Client: What chemical problem does this site on inorganic pyrophosphatase from Actinomycetes pose for a nanobody?

Consultant: It centres on a helix with exposed hydrophobic side chains among charges of both signs. A binder has to cover the greasy surface while accommodating charged groups that are costly to take out of water.

Client: Here is the target: MTGTSDRYFAALDELVGTSRVVIDRPAGTAHPRVPQAIYPLDYGYLDGTTGGDGDGIDVFVGVEEGLGVVGVLLTADVAKRDVEVKVLLDCSALEIVAARAFVSEVLEIGGVLVRRSPEREQAG

And the starting nanobody: QVQLQESGGGLVQAGGSLRLSCAASGTISGGSVSGWYRQAPGKEREFVAAISRRGFTNYADSVKGRFTISRDNAKNTVYLQMNSLKPEDTAVYYCAVLELTPRDGRRRLYWGQGTQVTVSS

Modelled complex:
């Protein structure tokens, strides 16, 4: 069902394009509840959207301006009893791994990477 | 100040295998991601594979299932096992390390000098 995945990322493109990206955890700053966890990328939210915690949809922002939405991290945190979607915006291939490692290795949260297909994106 | 040295390149027949190594020297922050890129003549440098310190990986679609990235943290070395090699894999392979510097927010990207891989028909 590749059409369903294409619609998901197209909807995220629209949400990003019609929302203000707010960075409230710049790279190098500590996680508010896990002080030893240092954000490897700029992290924030899409203002005007609703995410899993009632605030805007979470986003990691890389340095490849114009690259757009390259994937999402799907997180399930048993201790918090929640699931979330974290958008990967303008992330290089190395930055995608950095974001995944932060969630899974540093925060130790269950996380699944769903990459947007680069060759499918260009073929369309 | 990270210095990267690739090794293991060479000439191999199609269908063969090679193992590339990237040894890192100097100080690496605890937050880093290591990877491989390649550049064929007349083409742009392209992503091949990446690995986090604990082993999370990302592969280019063109190499998935044929290449395996791994690391030895004790030796500060990252490996690329390349199987089922094809002529289109011919390129200079570059090691890359994304070093994360938490306090100043600066991310540093280091490159090796590259190692040639040539796959003949």

Consultant: Numbering runs sequentially along each chain, with no antibody scheme. All structures and outcomes here are computed estimates that only experiments could confirm.

Client: What does R107K do in the binder's CDR3?

Consultant: Predicted affinity is about unchanged. The arginine rests against target L41 and forms a salt bridge with target E95, whereas lysine keeps the charge but finds no lasting partner. That suggests the bridge is dispensable. The starting design remains the running best.

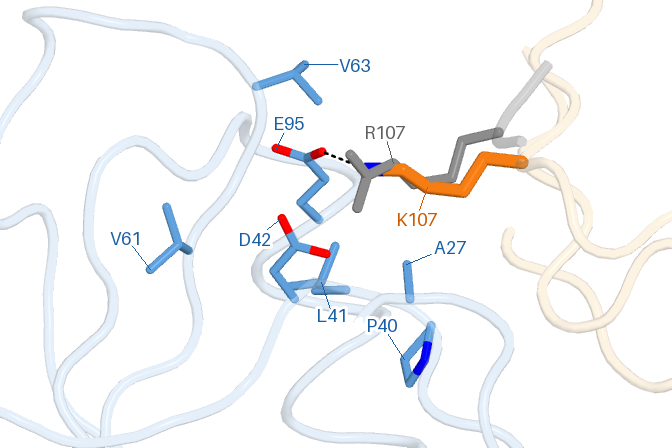
R107K is shown near target L41 and E95, with the old side chain gray, the new one orange and target residues blue. Only one of the repeated predictions is pictured each time, with dashes for its possible hydrogen bonds; the description keeps to bonds found in a majority of the models.

Client: And I51S with F56R, in CDR2?

Consultant: The pair comes out behind in the prediction. Binder I51 has no stable contact, and serine only grazes target V97. Binder F56 lies against target R100 and E105; arginine bridges to E105 and hydrogen-bonds to target S104, but brings positive charge beside R100. Repulsion may outweigh those gains, though either edit could be responsible.

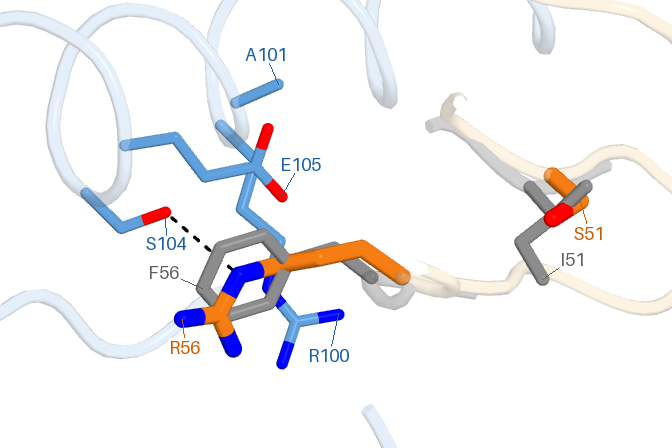
F56R and I51S are shown with target R100, S104 and E105.

Client: What about R107L?

Consultant: It underperforms in silico. Leucine gives up target L41 and E95 and merely brushes target P40, while binder L98 also loses E95. Since lysine loses the salt bridge without penalty, that loss alone is an unlikely explanation.

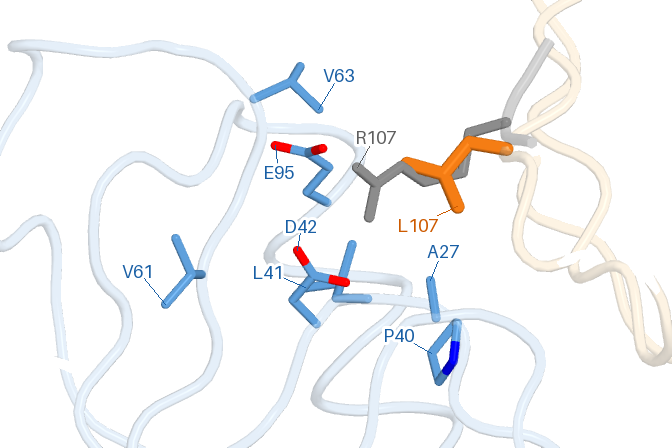
R107L is shown with target P40, L41 and E95.

Client: How does N58D fare in CDR2?

Consultant: It is predicted to strengthen binding greatly, and the running best now carries it. Asparagine only skims target I96, V97 and R115. Aspartate settles against V97 and forms salt bridges with target R100 and R115. Binder Y59 and D61 lose their links to R115, but placing a carboxylate between the arginines apparently more than compensates.

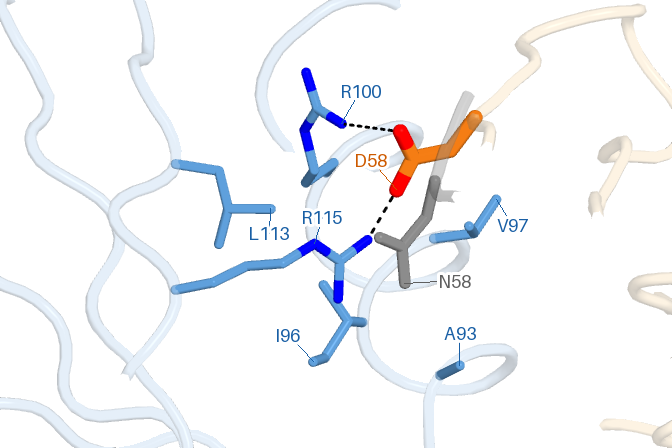
N58D is shown with target V97, R100 and R115.

Client: What happens with L98P in CDR3?

Consultant: Predicted affinity is far lower. Leucine covers target L94 and E95, while proline keeps only L94. The binder shifts and, despite new contacts elsewhere, its D58 loses the bridge to target R100. Proline's constrained backbone may distort the base of the loop.

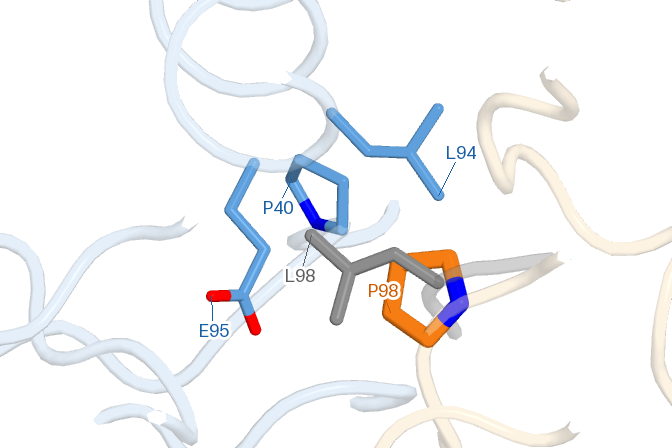
L98P is shown near target L94 and E95, with the old binder laid onto the new pose.

Client: And S52A with F56L, in CDR2?

Consultant: Together they come out ahead in the prediction, and both join N58D in the running best. Alanine, like serine, lightly touches target V97, A101 and E105. Leucine keeps phenylalanine's contact with target R100 and E105, loses A101, and gains a backbone hydrogen bond to E105. Smaller side chains may let the loop sit more comfortably, but neither edit can be credited alone.

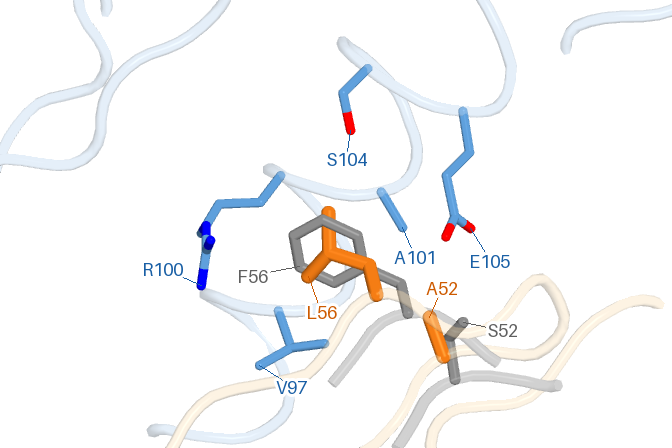
F56L and S52A are shown with target V97, R100, A101 and E105.

Client: What does G35D do in CDR1?

Consultant: It is expected to hurt badly. Glycine scarcely reaches target L94, whereas aspartate presses against it, and binder L98 loses target E95. Burying a carboxylate against leucine probably costs more than the accompanying CDR2 contacts return, including a bridge from binder R54 to target E108.

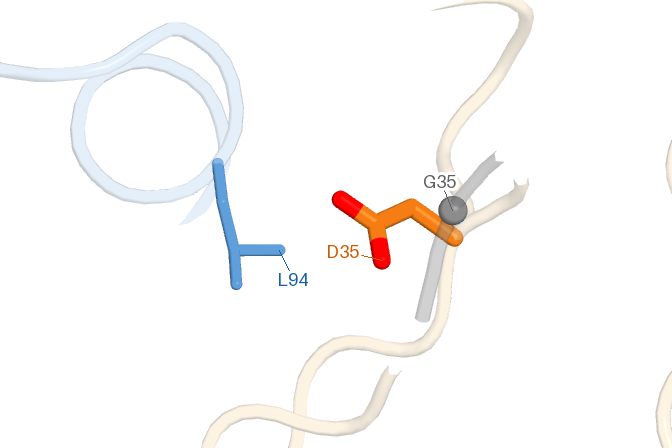
G35D is shown with target L94.

Client: How about L56K with L109S?

Consultant: This trial falls far behind in the prediction. Lysine keeps the backbone hydrogen bond to target E105, but trades leucine's packing for a positive charge near target R100. In CDR3, serine loses leucine's faint contact with target L94, and the binder shifts position. Repulsion would fit the F56R trial too, although neither trial isolates it.

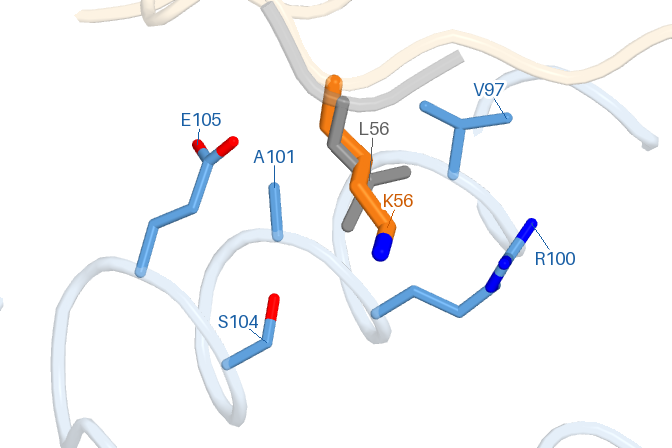
L56K is shown with target R100 and E105.

Client: And L98Q with R107M?

Consultant: They are predicted to weaken binding. Glutamine holds target L94 but loses E95. Methionine lies against target P40 and L41, giving up arginine's V63 contact and E95 bridge. Binder D58 also loses target R100, while binder R54 gains polar contacts. A polar group beside L94 may be part of the cost, but the effects cannot be separated.

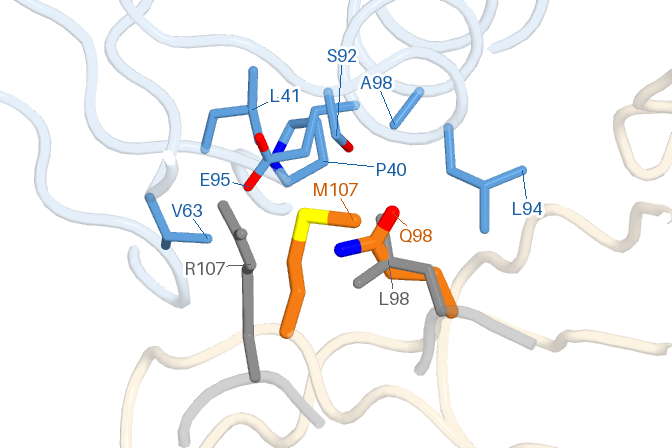
R107M and L98Q are shown with target P40, L41, L94 and E95.

Client: What about G105R in CDR3?

Consultant: It comes out level in the prediction and is not carried forward. Glycine has no regular partner, while arginine forms a salt bridge with target D42. Perhaps that attraction only repays the cost of dehydrating and ordering a long side chain.

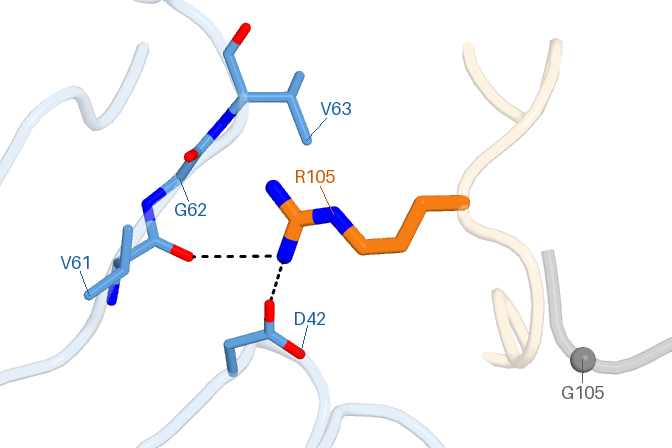
G105R is shown near target D42 and V63, with the old binder laid onto the new pose.

Client: And G31L in CDR1?

Consultant: Predicted affinity stays about the same, so glycine remains. Where glycine makes no lasting contact, leucine just reaches target I38, P40 and V106, probably too loosely to bury much hydrophobic surface.

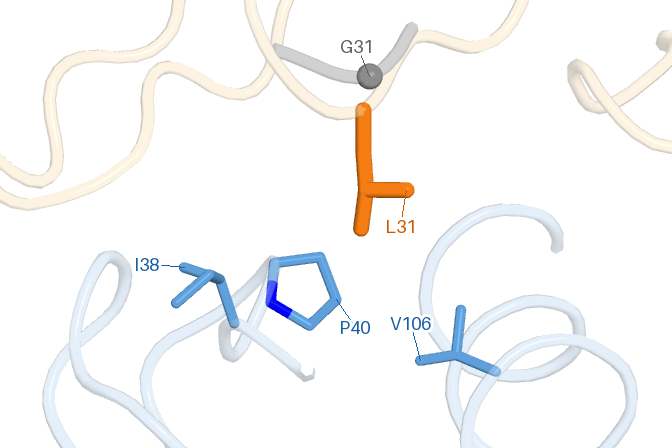
G31L is shown with target I38, P40 and V106.

Client: How do G35K and L98M fare together?

Consultant: They underperform severely in silico. The original glycine and leucine both sit by target L94, but the variant cannot be placed reliably, so its contacts offer no explanation. A long, charged lysine might crowd that spot, though methionine could contribute.

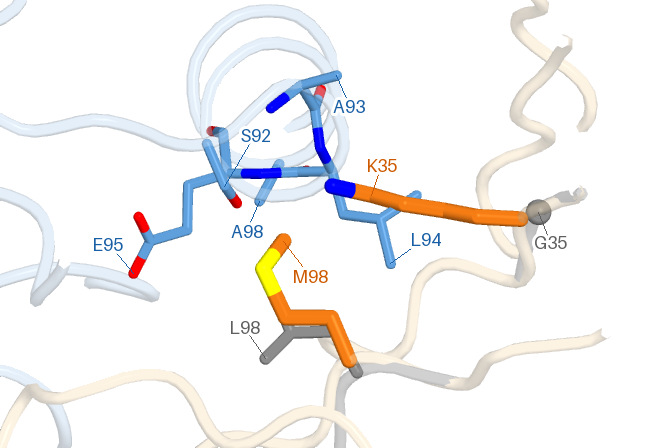
L98M and G35K are shown near target L94 and E95, with the variant laid onto the earlier design's pose.

Client: What does R107L do on the current running best?

Consultant: This time it is expected to make little difference, and arginine stays. Leucine replaces the bridge to target E95 with simple packing and loses target L41 and V63, while binder L100 loses target P40 and A98. The contacts don't clearly explain the contrast with the earlier trial, but an edit's effect seems to depend on its background.

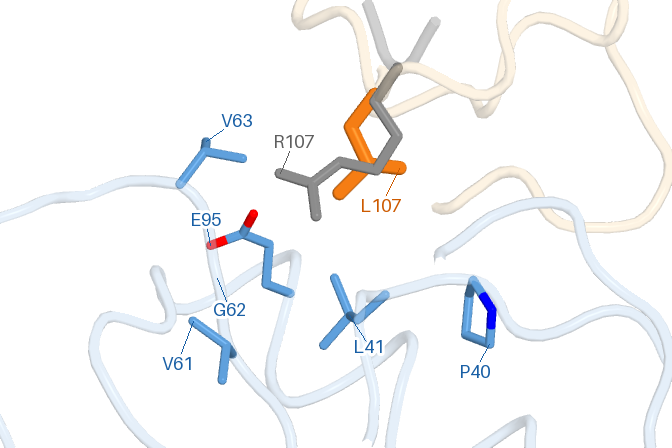
R107L is shown with target L41, V63 and E95.

Client: And L56Y with D58Y?

Consultant: Predicted affinity is lower. Binder Y56 keeps the backbone hydrogen bond to target E105 and leans on target V97 and R100. Binder Y58 spreads over target V97, L113 and R115, but aspartate's bridges to R100 and R115 are gone. Aromatic packing seems a poor substitute for that charge pairing, consistent with N58D, though both edits may matter.

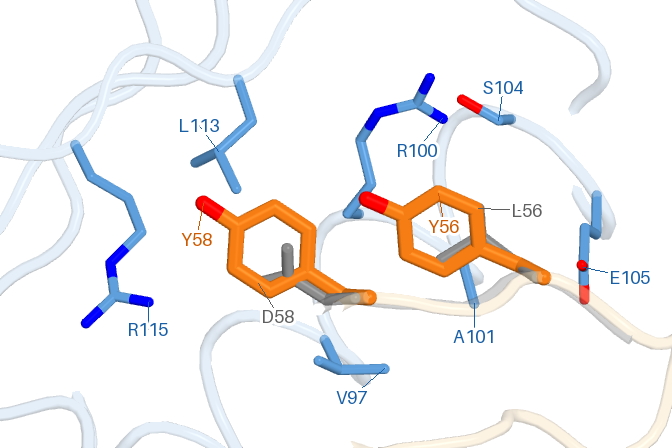
L56Y and D58Y are shown with target V97, R100, L113 and R115.

Client: What about S34M with L56Q?

Consultant: The combination is expected to hurt. In CDR1, methionine loses serine's slight touch on target L94. Glutamine retains leucine's contacts and adds target A101 and a hydrogen bond to target S104. These contacts don't explain the decline.

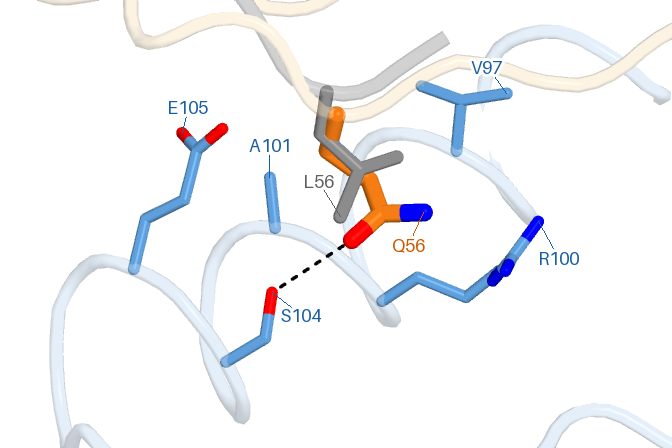
L56Q is shown with target R100, A101, S104 and E105.

Client: And L56F with L109P?

Consultant: They roughly tie with the running best in silico and are not kept. Phenylalanine adds packing against target A101 and S104 but loses the backbone hydrogen bond to target E105. Proline meets target L94 more fully than leucine does, and binder R107 and R108 gain contacts with target D42 and V63, respectively. Gains and losses may cancel.

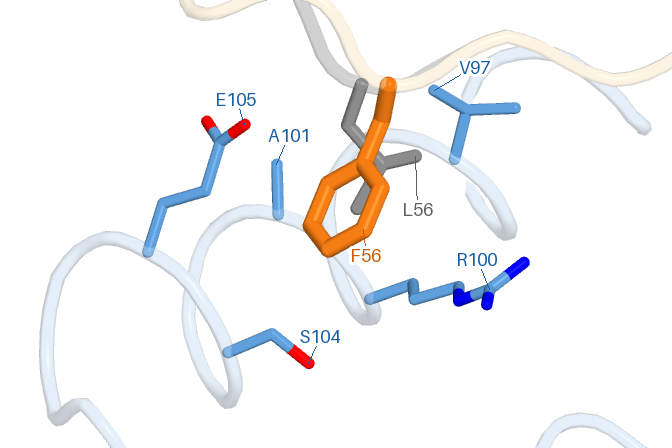
L56F is shown with target R100, A101, S104 and E105.

Client: Which design is best overall?

Consultant: The one carrying S52A, F56L and N58D comes out far ahead of the start in the prediction, with a confidently modelled interface. Its sequence is: QVQLQESGGGLVQAGGSLRLSCAASGTISGGSVSGWYRQAPGKEREFVAAIARRGLTDYADSVKGRFTISRDNAKNTVYLQMNSLKPEDTAVYYCAVLELTPRDGRRRLYWGQGTQVTVSS

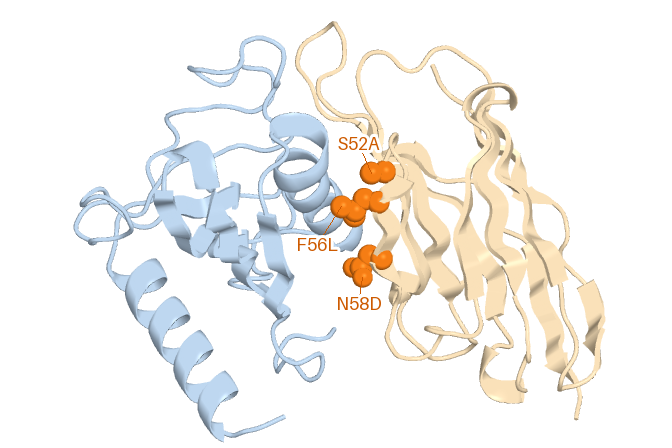
The whole final complex is shown with the target pale blue, the binder pale orange and the side chains changed by S52A, F56L and N58D as orange spheres.

Client: So what does this target want from a binder?

Consultant: The predictions favor a hydrophobic cover for target A93, L94, V97 and A98, supplied by binder V33, Y37, F47, A50 and L98. Beside it they clearly favor aspartate at binder 58, paired with target R100 and R115. Binder R54 and L56 engage target E105, with leucine at 56 favored in combination with a small alanine at 52. In CDR3, L100 covers target P40 and A98, and R107 pairs with target E95, although that bridge appears optional.

The predictions argue for keeping glycine at binder 35, leaving no charge against target L94, and for avoiding proline at binder 98. Less certainly, because those edits come paired, they disfavor positive or polar side chains at binder 56 and glutamine at 98. Extra peripheral contacts from binder 31 or 105 bring no clear predicted gain.